# Side-chain swaps in a minibinder against a ubiquinol-cytochrome C chaperone domain

The target is the ubiquinol-cytochrome C chaperone-domain-containing protein from Mucoromycotina.

Target sequence: MGYYTISSTAIQVSHELYALCARQAEERCDFYVTACDLPDNYQTWFAITQLHVWMLMVRLRAEKDSKIYTQELVNRLFEDVEERMRGHGISGRIVVGYIKDLIAQFHGSVVTYDEGMCKDDPVLAAALW

Starting binder: VFSELVDEAERVFKDPKEDGESPETRKELRSILKKGLKFLTKESLSKEEIVVIIEILGIAIILLA

All structures and effects on binding here are computed estimates, and none has been tested by experiment.

## Mutant 1

Grafting Leu33Trp, Leu40Glu, Ile61Leu and Ile62Tyr onto the starting binder loosened its predicted grip. The mutant could not be placed reliably on the target. Binder Leu40, in helix 2, had rested against the target's Met55, Val58 and Arg59, so a charge on that partly greasy patch is one suspect.

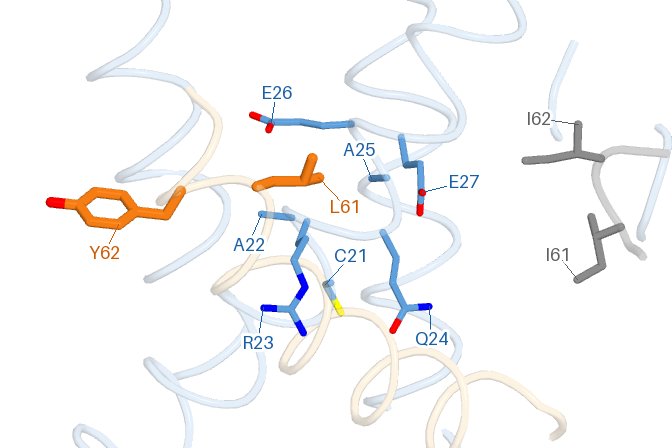
Ile61Leu and Ile62Tyr overlaid on the earlier pose, with target residues Cys21 to Glu27 (old side chains gray, new orange, target blue). The close-ups each come from a single predicted structure, whose polar contacts are dashed; the discussion ignores those that don't recur across predictions.

## Mutant 2

In silico, the affinity of the Leu57Thr, Ile59Met, Ile62Phe variant improved greatly, making it the running best. All three swaps lie in helix 3. Binder Ile62 had leaned on the target's Tyr32, whereas Phe62 also reached Leu38, Ala47, Ile48, Leu51 and Leu128, a hydrophobic pocket suited to a ring. Met59 gained the target's Phe31 and a backbone hydrogen bond to Tyr32, while Thr57 stayed against target Met55. Better hydrophobic burial probably helped, though no swap can be credited alone.

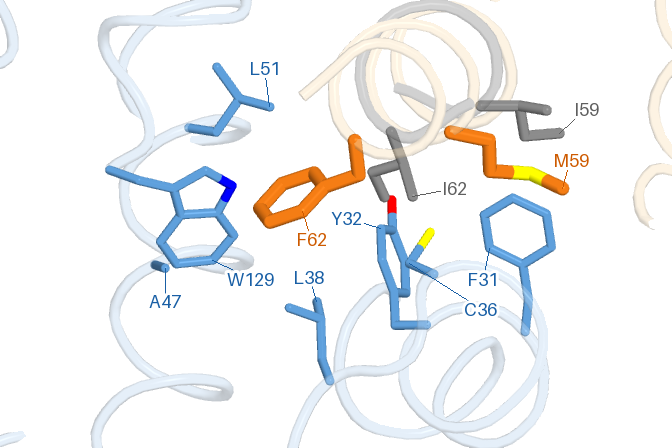
Ile62Phe and Ile59Met with target Phe31, Tyr32, Leu38 and Leu51.

## Mutant 3

Met59Tyr and Phe62Met, within the binding region, disfavored binding in the model. Binder Tyr59 lay against the target's Arg28, Phe31 and Tyr32 but lacked the backbone hydrogen bond. Met62 retained only Tyr32 and Leu51 of the target's pocket. Either change could have been responsible.

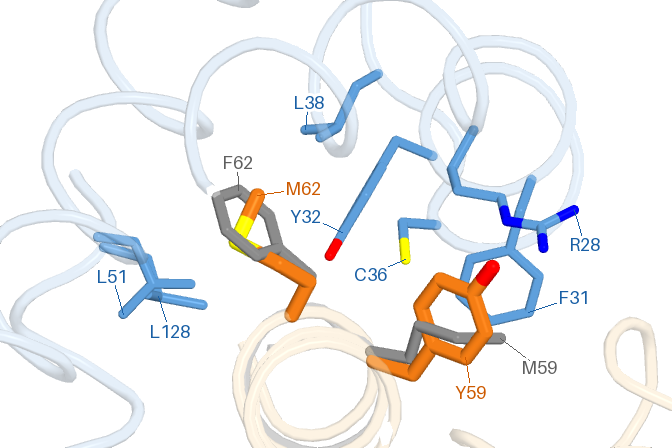
Phe62Met and Met59Tyr with target Arg28, Phe31, Tyr32 and Leu51.

## Mutant 4

Arg30Thr, Leu37Ala and Ile50Leu were expected to lower affinity sharply. No dependable complex emerged. Binder Leu37 had covered the target's Trp54 and Met117, while the other two positions only grazed the surface, so trimming that leucine is the likeliest cause.

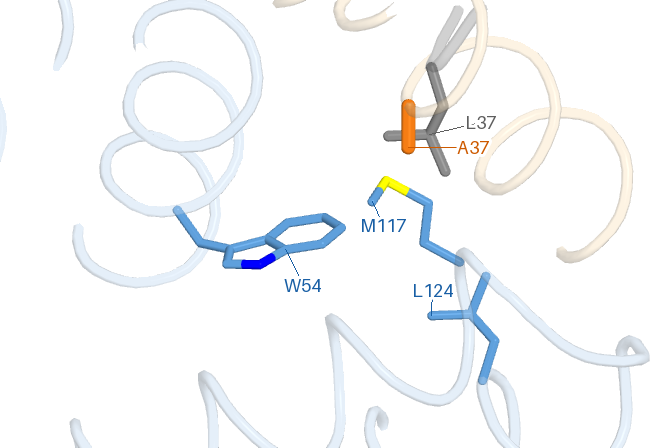
Leu37Ala with target Trp54, Met117 and Leu124.

## Mutant 5

Adding Lys17Arg and Gly58Ala tightened the predicted grip, and both were carried forward. Binder Arg17, in helix 1, just reached the target's Thr34. Ala58, like the glycine, only brushed the target's Tyr32, Leu51, His52 and Met55. Alanine may have steadied helix 3, and elsewhere binder Lys47 settled against target Leu17 and Leu20.

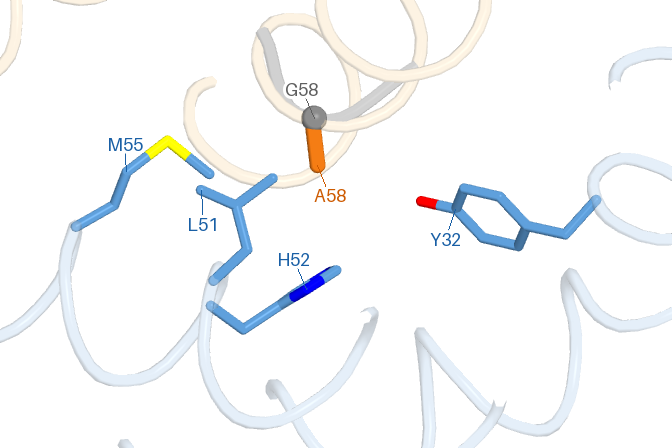
Gly58Ala with target Tyr32, Leu51, His52 and Met55.

## Mutant 6

The computed affinity of the Thr57Leu, Ala65Gln variant was on par with the running best, which stayed in place. Leucine at binder position 57 met the target's Met55 just as threonine had. The terminal Gln65 picked up target Ala126, to no evident benefit.

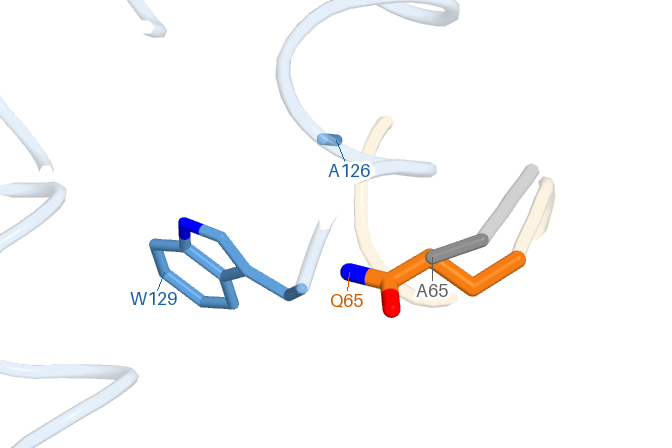
Ala65Gln with target Ala126 and Trp129.

## Mutant 7

Phe39Met, Glu55Lys and Met59Gln strongly disfavored modeled binding. The binder's position became uncertain. Its Glu55 had formed a salt bridge with the target's Arg28, which lysine would be expected to repel. Gln59 would also bring a polar amide to target Phe31, where methionine had sat.

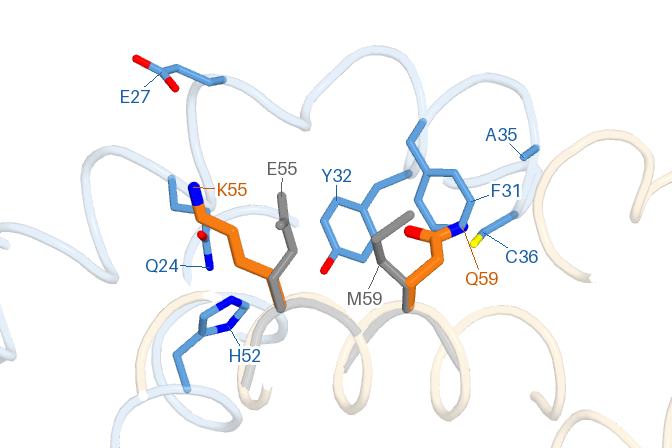
Glu55Lys and Met59Gln overlaid on the earlier pose, with target Gln24, Phe31 and Tyr32.

## Mutant 8

Leu33Asn, Leu37Phe and Ala58Val were expected to cut affinity heavily. The model found no convincing arrangement. Binder Leu33 had made no lasting contact, but Leu37 lay on the target's Trp54 and Met117, and Ala58 faced target Leu51 and His52. Extra bulk at either site might have held the surfaces apart.

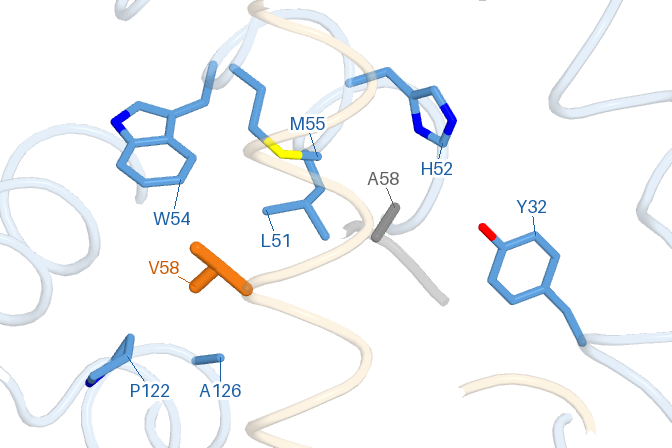
Ala58Val overlaid on the earlier pose, with target Tyr32, Leu51, His52 and Met55.

## Mutant 9

Grafting Leu40Ile, Glu55Trp and Ile61Val onto the running best greatly loosened its predicted grip. No trustworthy structure was available to explain why. Tryptophan may have been too large beside the target's Gln24 and Arg28, but the other swaps also reshaped side chains that had met target Met55, Arg59 and Leu51.

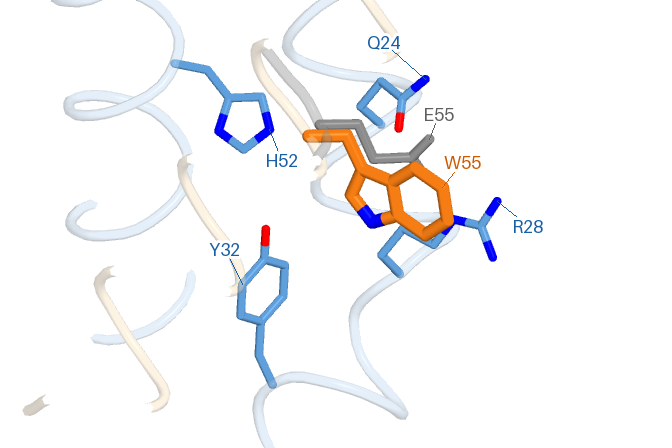
Glu55Trp with target Gln24, Arg28, Tyr32 and His52.

## Mutant 10

In silico, the Pro16Val, Leu33Ile, Glu55Ser variant's affinity improved, and it became the running best. Binder Ser55 gave up the salt bridge to the target's Arg28 and hydrogen-bonded to Gln24, so that ion pair was evidently dispensable. Val16 lost the proline's contacts with target Phe31 and Ala35, but binder Phe13 and Arg17 now met Phe31, suggesting that helix 1 had resettled. Ile33 stayed clear of the target.

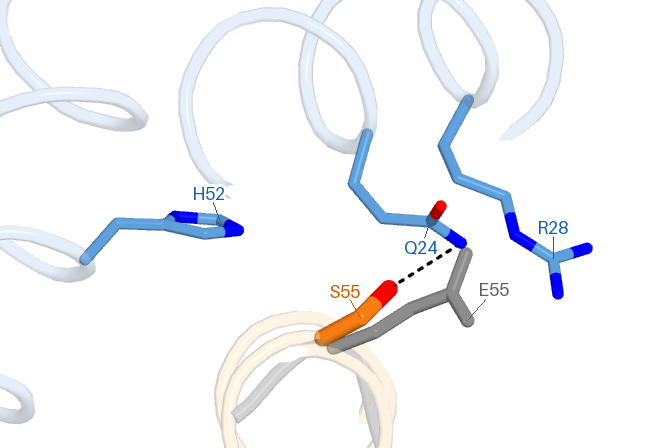
Glu55Ser with target Gln24, Arg28 and His52.

## Mutant 11

Leu45Phe, Glu48Leu and Met59Phe weighed heavily against predicted binding. Binder Phe45 and Leu48 made no lasting contact. Phe59 left the target's Arg28 and reached Ala35 and Cys36, while binder Phe13 and Arg17 lost contacts with target Phe31, Thr34 and Ala35. The rigid ring may have crowded helix 1 off that patch.

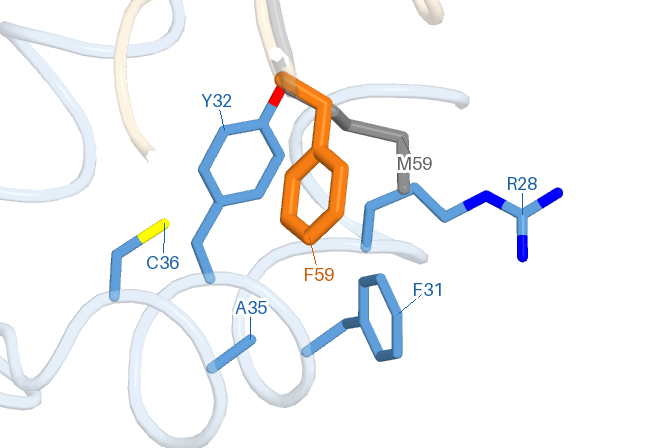
Met59Phe with target Arg28, Phe31, Tyr32, Ala35 and Cys36.

## Mutant 12

Ser31Leu, Ile50Leu, Ile54Asp and Ala65Met were expected to lower affinity steeply. Binder Ile54 had nestled among the target's Cys21, His52, Met55 and Leu56. Aspartate hydrogen-bonded to His52 but lost Leu56, and burying its charge probably cost more than the bond repaid. Binder Leu50 added target Leu17 and Leu56, Met65 let go of target Leu128, and Leu31 stayed outside the interface.

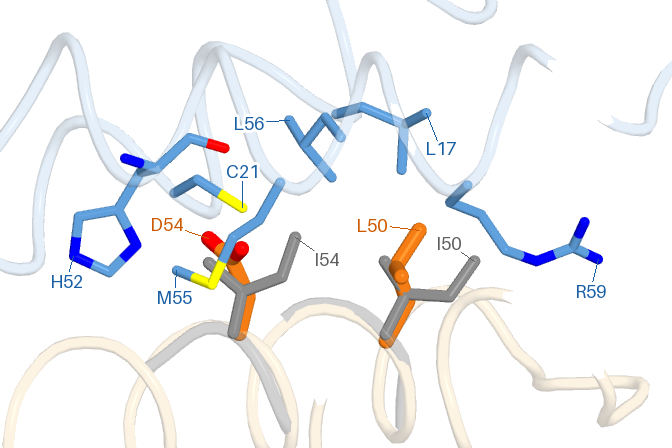
Ile54Asp and Ile50Leu with target Leu17, Cys21, His52, Leu56 and Arg59.

## Mutant 13

Adding Glu48Asn and Phe62Tyr left the predicted grip essentially unchanged, and neither was kept. Binder position 48 remained away from the target. Tyr62 occupied most of the same pocket, losing target Ala47 and Trp129, so the hydroxyl seemed tolerable here.

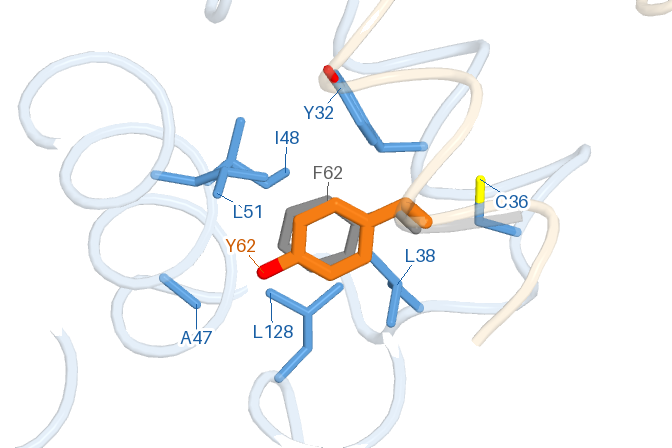
Phe62Tyr with target Tyr32, Leu38, Ala47, Ile48 and Leu51.

## Mutant 14

The modeled affinity of the Glu43Pro, Phe62Ile variant roughly matched the running best without displacing it. In the binder's loop, Pro43 lost a backbone hydrogen bond to the target's Arg59, and neighboring Lys42 supplied one. Ile62 reached only target Tyr32, Cys36 and Leu51. The contacts do not explain why so much less packing cost so little, but the ring was apparently not essential in this setting.

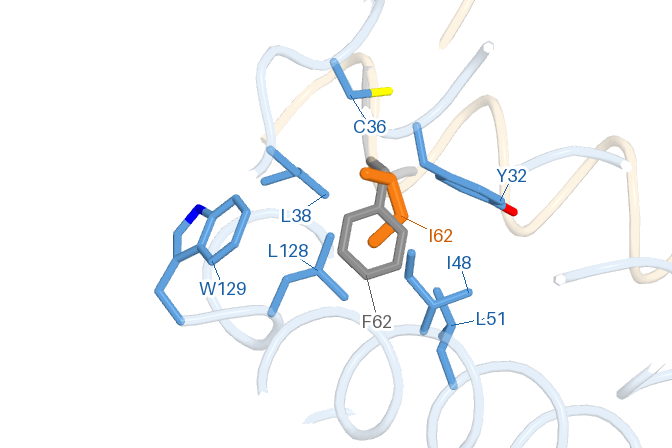
Phe62Ile with target Tyr32, Cys36, Leu38 and Leu51.

## Mutant 15

Glu48Arg, Ala58Tyr and Met59Tyr strongly disfavored binding in the calculation. The complex was too uncertain to read. Binder Ala58 had faced the target's Tyr32, Leu51, His52 and Met55, where a tyrosine probably had no room. Tyr59 had also appeared in an earlier setback.

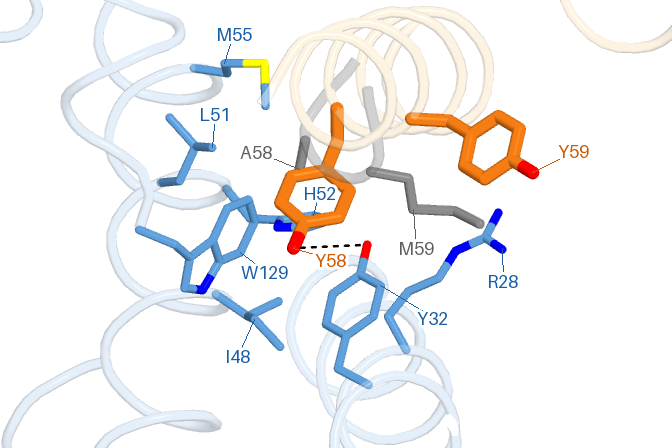
Ala58Tyr and Met59Tyr with target Arg28, Tyr32, Leu51, His52 and Met55.

## Mutant 16

Glu48Lys, Ile61Met, Leu64Ala and Ala65Gln were expected to raise affinity, and together they formed the new running best. Binder Gln65 lay along the target's Leu128 and added Trp129. Met61 kept target Leu51 and Leu124 but lost Leu128, Ala64 released target Ala125, and Lys48 stayed off the interface. The contacts offer no clear explanation, especially as Gln65 had brought no evident gain in mutant 6.

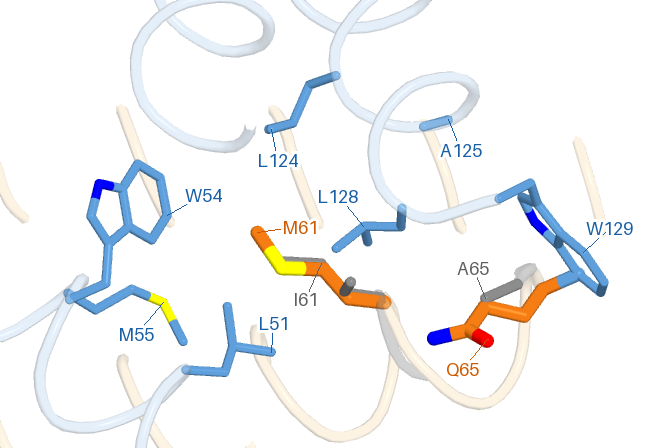
Ile61Met and Ala65Gln with target Leu51, Leu124, Leu128 and Trp129.

## Mutant 17

Grafting Ser31Thr, Ile50Val, Ala58Val and Gln65Tyr onto the running best severely loosened its predicted grip. Binder Val58 pressed against the target's Tyr32 and His52 as well as Leu51, while helix 1 lost contacts with target Phe31 and Ala35. As in mutant 8, valine may have acted as a wedge. Binder Val50 kept target Arg59, Tyr65 traded target Trp129 for Leu124 and Ala125, and Thr31 remained uninvolved.

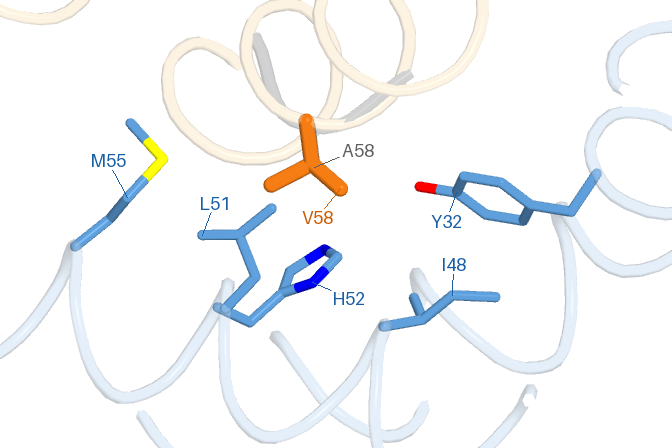
Ala58Val with target Tyr32, Ile48, Leu51, His52 and Met55.

## Mutant 18

In silico, the Leu37Phe, Met61Ile, Leu63Ala variant's affinity was level with the running best, which was retained. Binder Phe37 kept the target's Trp54, Met55 and Met117 and added Pro122. Ile61 lost target Leu124, and Ala63 lost target Ala35 and Cys36, so gains and losses may have canceled. Since phenylalanine fitted here, it looks a less likely culprit in mutant 8.

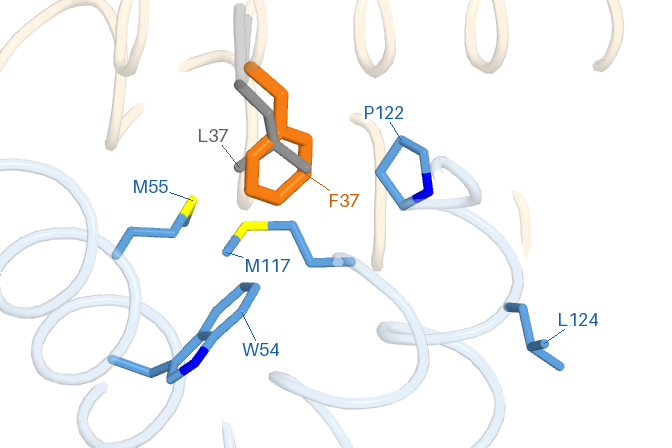
Leu37Phe with target Trp54, Met55, Met117 and Pro122.

## Mutant 19

Thr41Val and Glu43Arg disfavored predicted binding. Binder Val41 only skimmed the target's Val58 and Arg59, and Arg43 preserved the backbone hydrogen bond to Arg59. Placing a positive charge near that target arginine may have hurt, and farther away binder Met61 slipped off target Leu124.

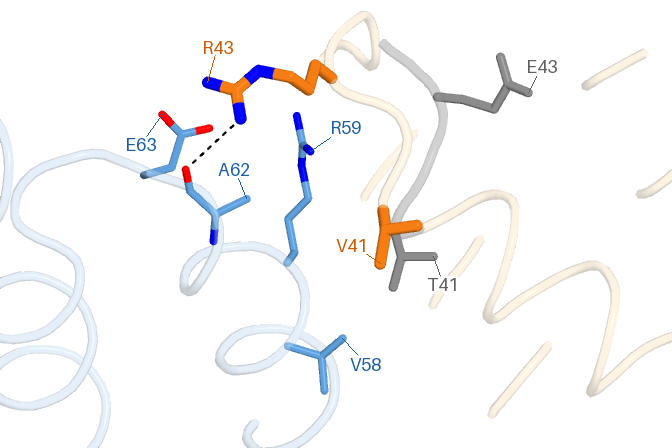
Glu43Arg and Thr41Val with target Val58, Arg59, Ala62 and Glu63, the old binder overlaid on the new pose.

## What the predictions favor

The best design overall was mutant 16, with a confidently modeled interface and far better predicted binding than the start. It combined the swaps of mutants 2, 5, 10 and 16.

Final binder: VFSELVDEAERVFKDVREDGESPETRKELRSIIKKGLKFLTKESLSKKEIVVIISITAMAMFLAQ

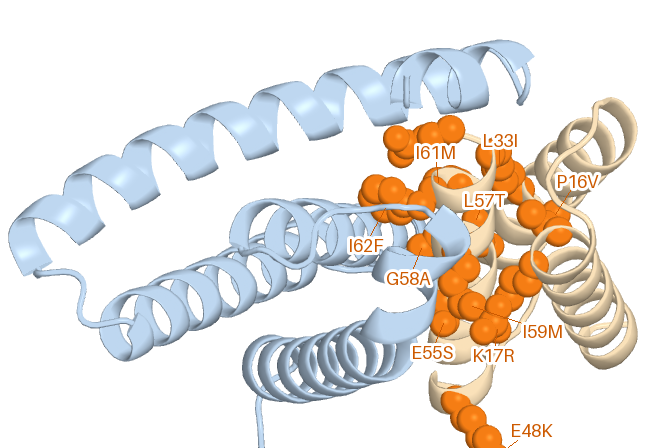
The final complex, with the target pale blue, the binder pale orange and side chains that differ from the start as orange spheres.

Because swaps always came in groups, preferences at single positions are inferences. The predictions favored a largely hydrophobic helix 3, with binder Ile54 against the target's Cys21, His52, Met55 and Leu56, and flexible Met59 across target Arg28, Phe31 and Tyr32. Binder position 62 suited a sizeable nonpolar group by target Tyr32 and Leu51; phenylalanine filled that pocket most fully, though tyrosine and isoleucine were tolerated. Small residues fitted between these anchors, with alanine at 58 and serine at 55, the latter bonding to target Gln24.

Helix 2 contributed leucine or phenylalanine at 37 for the target's Trp54 and Met117, and Leu40 for target Met55 and Arg59. At the edges, binder Phe13 and Arg17 covered target Phe31, binder Lys47 paired with target Glu16, and the loop backbone held target Arg59.

The changes to avoid, judging by the mutants predicted to bind less well, were anything larger than alanine at binder position 58, an aromatic ring or glutamine at 59, an acid at 40 or 54, lysine or tryptophan at 55, and alanine at 37.